# Mutations in a minibinder designed against Dokdonella cytidine deaminase

The target is cytidine deaminase from Dokdonella.

Target sequence: MNANTTRVAVEQAYPGLVAAAEAAMSRAHAPHSQFRVGAALLFDDGRGDRFVPGCNVESDVYGLTICAERNAVFAAVAQGRGHPLAIAVIADTDEPVAPCGACRQWLHECDVERRLRVFLLTRRSDAVRECGTDELLPEAFALDAQARAARNPWR

Starting binder sequence: GEAERKLRRVLENLRDALEYFRELRDNGDDSKRVRRIIADLEARIDRIEDLLENGASDSELRYAIYRALQLMAEASDVSGILMRFEPV

The predicted pose of the binder on its target:
Amino acid sequence: MNANTTRVAVEQAYPGLVAAAEAAMSRAHAPHSQFRVGAALLFDDGRGDRFVPGCNVESDVYGLTICAERNAVFAAVAQGRGHPLAIAVIADTDEPVAPCGACRQWLHECDVERRLRVFLLTRRSDAVRECGTDELLPEAFALDAQARAARNPWR
Amino acid sequence: GEAERKLRRVLENLRDALEYFRELRDNGDDSKRVRRIIADLEARIDRIEDLLENGASDSELRYAIYRALQLMAEASDVSGILMRFEPV
């Protein structure tokens, strides 16, 4: 997809996706960093709303802090959703920011058909970084590379 | 300011985590995950020290705090121990 290098292009291709991520960002609980991130997963599985949002939630115990992307994935699992088609991640930065390592791993595992589109956005410009999960995590952990290619344990 | 003071406290927490993982490695846990967390902690600490030495905007300081908290959460997941650090 060569046309999705801007926020406007993503909004036209995936109506509502960026807005869902931005709404999730507004609900972030970030008392420690005061830095808010929003995410929204897109589904076309007929099992609920097309978007499952997530925002970062910070704890007084740092090990309990959960990023926006993982919160969206966990919520989608709890809702019994199928395979996501896209995710938008948005923050208030000069340049789009990449997910952390844990989020990259979870997105890679959710990307069963290798077709999950990742859009990294910022509120400060029309810039978008579009990537695949393999690009984000080129040396992803897998129990067996042949098993990963042969069957899907995510079921 | 406030963001700078918070980041300095977070930096101390990162240093404590790095010491913990280096001891874990030295005691025989040299897995890829442990080595990765050590490298990430070292890189994050270096970045924060650079920001504090060369001056940074509040926005840069807040983002640095955010990234550090995410790394601390990942460190807790890797160690399997809920790391208790004082909040910022």

All structures and binding outcomes below are computational predictions rather than measurements.

## E2Y

Glu2, in the binder's first helix, makes no steady contact with the target. Bearing the E2Y substitution, the binder is predicted to bind more strongly, and this mutant becomes the parent.

Tyr2 hydrogen-bonds to the backbone of target Pro31 and His32 and rests against Gln34. Binder Lys6 also gains a hydrogen bond and packing with target His32, and binder Val10 meets target Tyr62. Tyrosine combines a broad ring with a hydrogen-bond donor, which probably helps anchor the helix to this target loop.

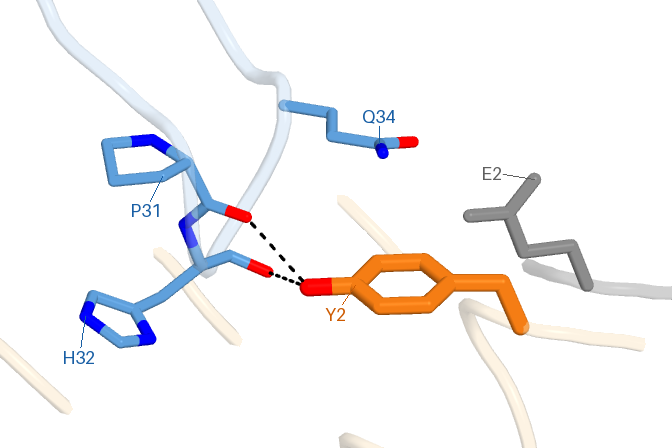
E2Y beside target Pro31, His32 and Gln34, with the old side chain in gray, the new one in orange and target residues in blue. In every panel, a dashed line is a polar contact in that particular model; the text counts only contacts that most of the models share.

## A73M

Binder Ala73, in the third helix, lies against target Gly63. The A73M mutant should bind about as avidly as the parent, which is retained.

Met73 keeps that contact and reaches target Arg70, while binder Glu74 meets target Ala102. There is apparently room for a longer side chain, but little reward for filling it.

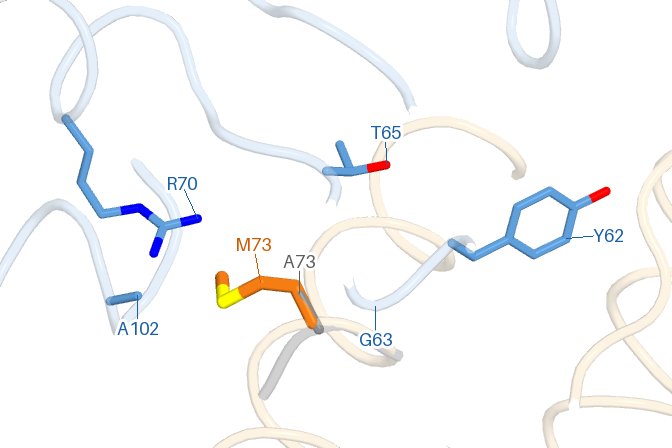
A73M with target Tyr62, Gly63, Thr65, Arg70 and Ala102.

## D40T and Q70M

Binder Asp40, in the second helix, has no lasting target contact, while Gln70, in the third, touches target Cys100. The double variant is predicted to bind about as well as the parent and is not carried forward.

Thr40 also lacks a partner, whereas Met70 contacts target Thr65, Cys67 and Cys100. Methionine is a reasonable chemical match for cysteines, yet the pair of mutations brings no net gain.

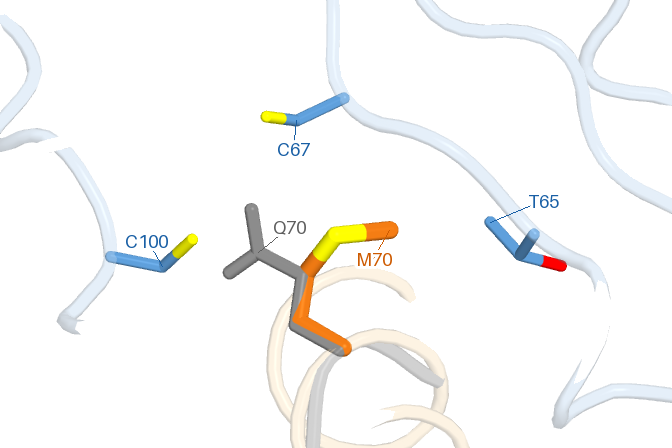
Q70M with target Thr65, Cys67 and Cys100.

## R67Q

Arg67, in the binder's third helix, only grazes target Ala98. R67Q is likely neutral for binding, and the parent stays.

Gln67 has no steady contact. Binder Gln70 picks up target Cys67, and binder Val10 loses target Tyr62. The arginine's charge and length seem dispensable at this peripheral position.

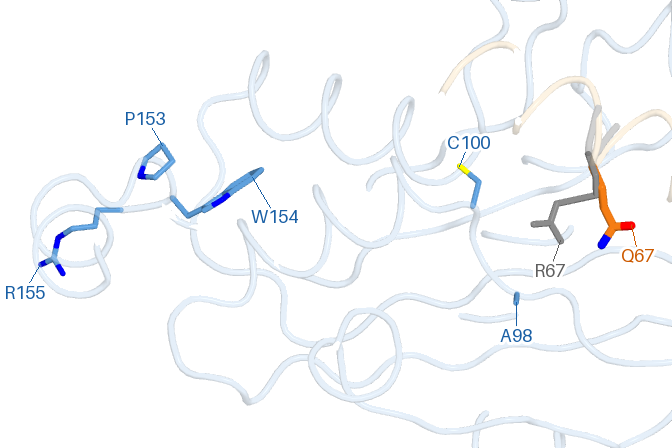
R67Q with target Ala98, Cys100, Pro153, Trp154 and Arg155.

## R44Q

Arg44, in the binder's second helix, does not consistently touch the target. Predicted binding of R44Q is on par with the parent, so the arginine remains. Gln44 is equally unengaged, which probably explains why removing the charge matters little.

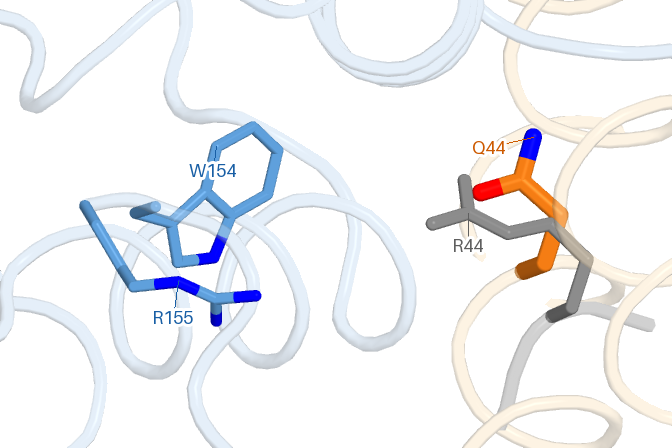
R44Q with target Trp154 and Arg155.

## M83H

Met83, in a loop near the binder's C-terminus, forms backbone hydrogen bonds with the backbone of target Tyr62 and Gly63. With M83H, the binder is expected to bind with essentially unchanged strength, and the mutation is set aside.

His83 only brushes target Val61, Tyr62 and Gly63. Binder Val10 also loses target Tyr62, and binder Arg62 loses target Ser33. The contacts do not explain why these losses cost so little.

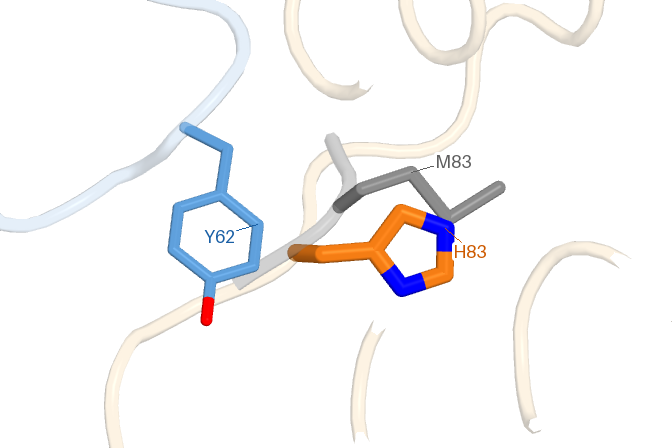
M83H with target Tyr62.

## R36S

Arg36 sits in the binder's second helix without a stable target partner. The R36S mutant should bind much as the parent does and is not adopted. Ser36 finds no partner either, suggesting that size and charge here count for little.

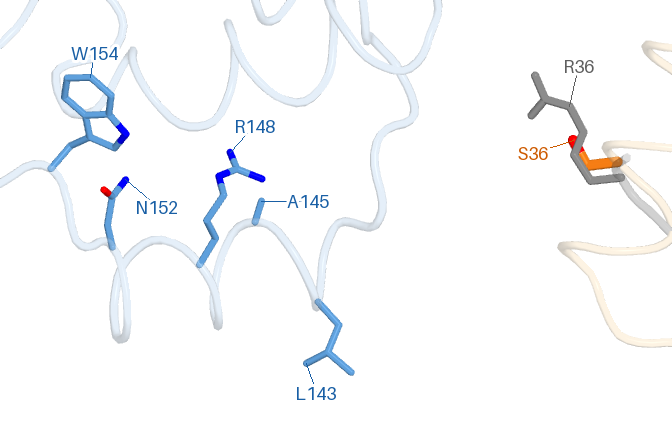
R36S with target Leu143, Ala145, Arg148, Asn152 and Trp154.

## D40E

Binder Asp40, which has no steady target contact, is now mutated alone. The D40E variant is modelled to bind about as well as the parent, which is kept.

The longer acid still does not engage the target. Binder Val10 again loses target Tyr62, a contact that appears marginal because it disappears in several neutral mutants.

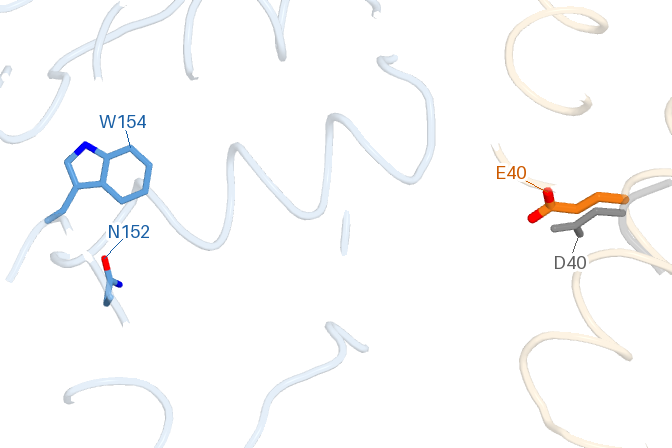
D40E with target Asn152 and Trp154.

## N13D and L69I

Asn13, in the binder's first helix, lightly touches target Tyr62 in the parent, and Leu69, in the third, packs against target Glu58 and Tyr62. Together, N13D and L69I are likely highly beneficial for binding, and both join E2Y in the new parent.

Asp13 hydrogen-bonds to target Tyr62 and packs against it. Ile69 keeps the leucine's partners and adds target Thr65. Binder Phe85 gains a backbone hydrogen bond with target Asp60, and binder Gln70 meets target Cys67. Binder Val10, Ala73 and Leu82 lose packing with target Tyr62, Gly63 and Leu64, respectively.

A carboxylate is a good acceptor for a tyrosine hydroxyl, and isoleucine's branch near the backbone may fit this surface more closely. Neither mutation is tested alone, so the credit belongs to the pair.

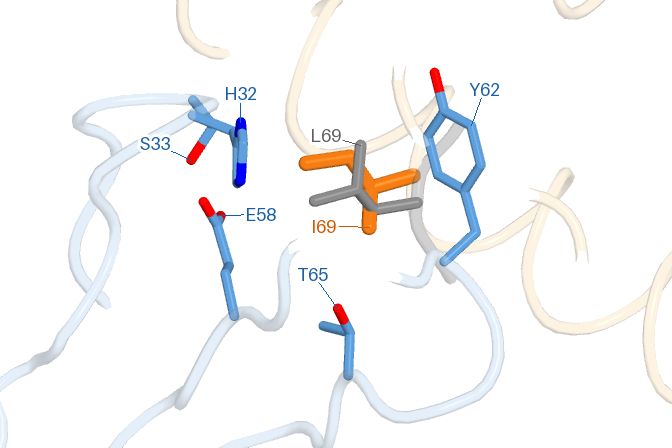
L69I with target His32, Ser33, Glu58, Tyr62 and Thr65.

## A73M with Asp13 and Ile69 present

In the current parent, binder Ala73 makes only glancing contact with target Tyr62 and Gly63. Predicted binding of A73M is again level with the parent, and alanine stays.

Met73 now rests on target Thr65, but binder Tyr66 loses target Asn56 and binder Gln70 loses target Cys67. Across both backgrounds, methionine seems to redistribute packing without improving it.

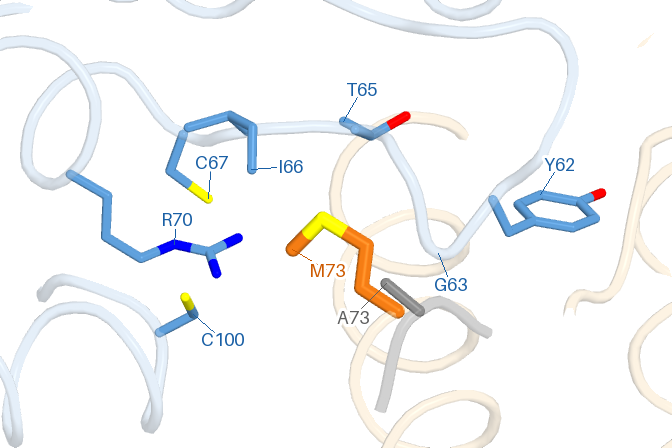
A73M with target Tyr62, Gly63, Thr65, Ile66, Cys67, Arg70 and Cys100.

## I65M and Q70N

In the binder's third helix, Ile65 lies against target Ser33, and Gln70 against target Cys67 and Cys100. Carrying I65M and Q70N, the binder is predicted to bind less strongly, and the parent is retained.

Met65 contacts target His32 as well as Ser33, while the shorter Asn70 leaves the cysteines and just skims target Thr65. Binder Tyr2 loses its hydrogen bonds to target Pro31 and His32 and its packing with Gln34. Binder Lys6 bonds to that backbone instead, and binder Ile69 meets target His32. The displaced Tyr2 anchor, the lost cysteine contacts or both could account for the decline.

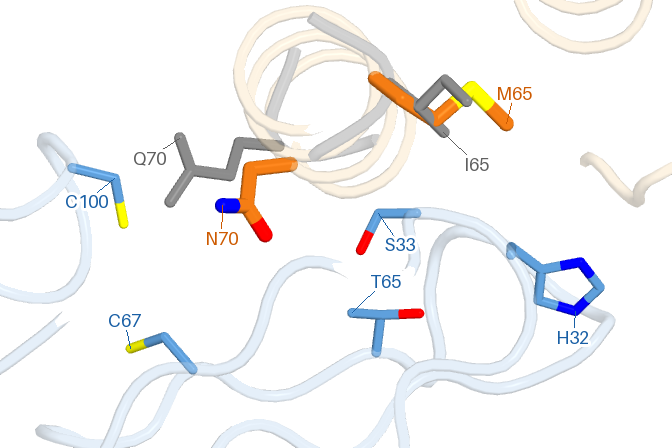
I65M and Q70N with target His32, Ser33, Thr65, Cys67 and Cys100.

## K6Q and M72I

Lys6, in the binder's first helix, hydrogen-bonds to and lies along target His32, while Met72, in the third, contacts target Tyr62. The double mutant should bind less avidly than the parent and is discarded.

Gln6 bonds to the backbone of target His32 but no longer packs against the residue. Ile72 still touches target Tyr62, as binder Met83 now does too. Lysine's long side chain may cover the histidine better, or flexible methionine may fit the tyrosine better, but the two effects cannot be separated.

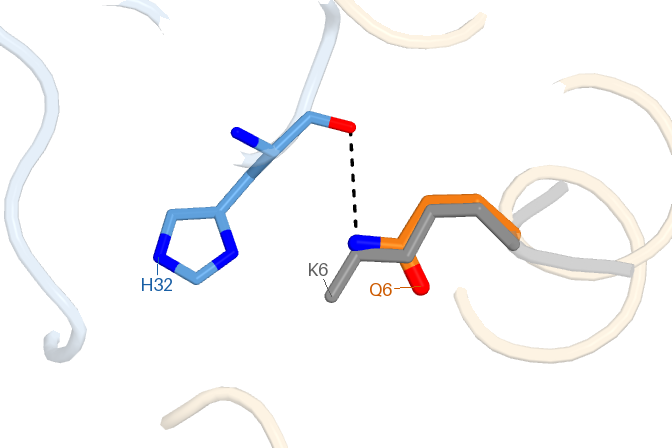
K6Q with target His32.

## R62Y and Q70H

Binder Arg62, in the third helix, both hydrogen-bonds to and packs against target Gln34, and binder Gln70 contacts target Cys67 and Cys100. The variant with R62Y and Q70H is predicted to bind far worse, so the parent stands.

The binder's new Tyr62 still touches target Gln34 but lacks the hydrogen bond. His70 keeps target Cys67 and loses Cys100, while binder Ile69 gains target His32. Rigid rings may be poor substitutes for flexible polar side chains here, although either mutation could dominate the loss.

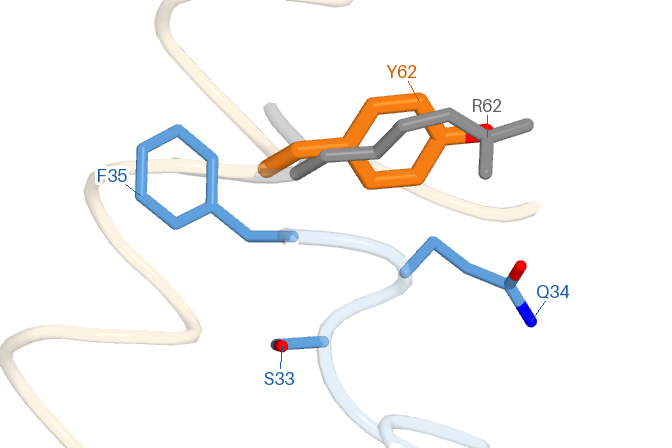
R62Y with target Ser33, Gln34 and Phe35.

## K32P

Lys32, in the binder's second helix, makes no persistent target contact. K32P is likely neutral for binding and is not kept.

Pro32 also stays clear of the target, though binder Tyr63 loses a contact with target Thr93. Proline often disrupts helices, but it may be tolerated here because it falls near the start of one.

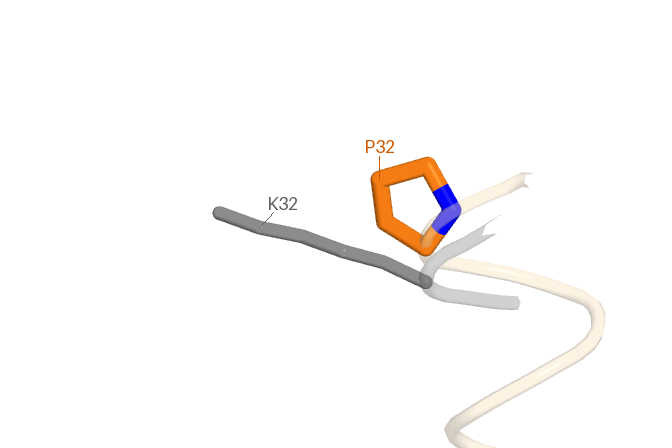
K32P, with no target residue close enough to be drawn.

## F85I

Phe85, in the binder's C-terminal loop, rests against target His32, Asp60 and Tyr62 and shares a backbone hydrogen bond with Asp60. The F85I mutant is predicted to bind more tightly and becomes the parent.

Ile85 preserves these interactions and adds target Val61. Binder Met83 gains packing with target Tyr62, while binder Gln70 loses target Cys67 and binder Arg84 loses target Val61. A compact, branched side chain probably fits this site better than a flat ring, and it suits the extended backbone typical of such pairing.

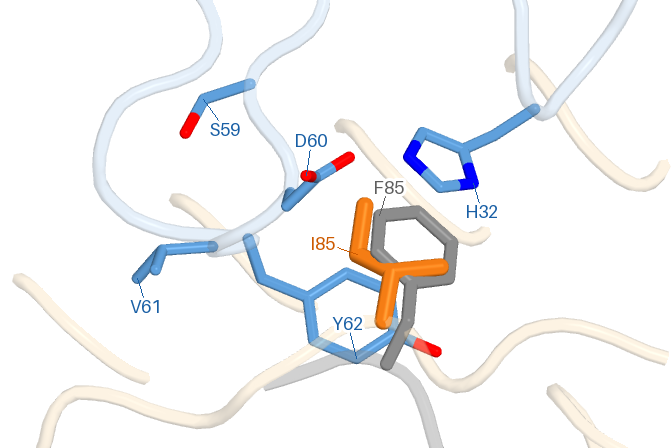
F85I with target His32, Ser59, Asp60, Val61 and Tyr62.

## I69H

Binder Ile69 packs against target Tyr62 and Thr65. Bearing I69H, the binder is expected to bind far less strongly, and isoleucine is retained.

His69 keeps target Tyr62 but trades Thr65 for His32. Leucine and isoleucine are both aliphatic, so the likely problem is a polar, rigid ring at a site that prefers nonpolar packing.

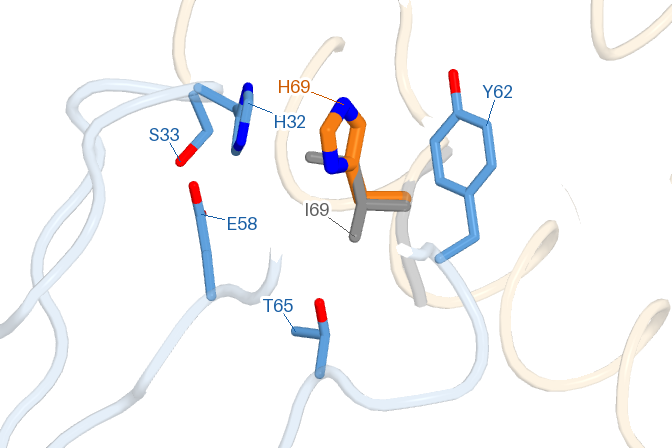
I69H with target His32, Ser33, Glu58, Tyr62 and Thr65.

## The resulting design

The best design carries E2Y, N13D, L69I and F85I. It is predicted to bind far better than the starting binder, with a confidently modelled interface.

Final binder sequence: GYAERKLRRVLEDLRDALEYFRELRDNGDDSKRVRRIIADLEARIDRIEDLLENGASDSELRYAIYRAIQLMAEASDVSGILMRIEPV

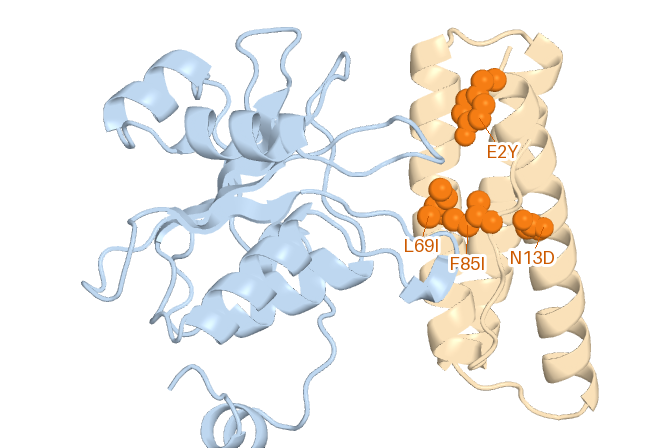
The whole final complex, with the target in pale blue, the binder in pale orange and side chains that differ from the start as orange spheres.

## What the predictions favor against this target

The predictions favor a binder that grips two target segments, Pro31 to Phe35 and Asp60 to Thr65. At the first, binder Tyr2 supplies a ring and hydrogen bonds to the target backbone. The long polar side chains of binder Lys6 and Arg62 bond to target His32 and Gln34, respectively.

At the second, target Tyr62 is the hub. The favored arrangement gives it a hydrogen-bond acceptor at binder position 13 and nonpolar neighbors at 69, 72 and 85. Isoleucine outperforms phenylalanine at 85, while Asp13 and Ile69 are supported as a pair. The binder's C-terminal loop adds backbone pairing with target Asp60 and Tyr62.

Other contacts persist, although no mutant tests them. Binder Ser59 hydrogen-bonds to target Arg124, binder Tyr63 and Tyr66 lie against target Phe35, and binder Leu82 meets target Val61. At binder position 70, glutamine and methionine both reach target Cys100, whereas asparagine and histidine do not.

The clearest thing to avoid is histidine at binder position 69. The pairs R62Y with Q70H, I65M with Q70N, and K6Q with M72I also weaken predicted binding. The mutations tried in the binder's second helix and at positions 67, 73 and 83 offer no predicted gain, so additional contacts alone are a poor guide to improvement.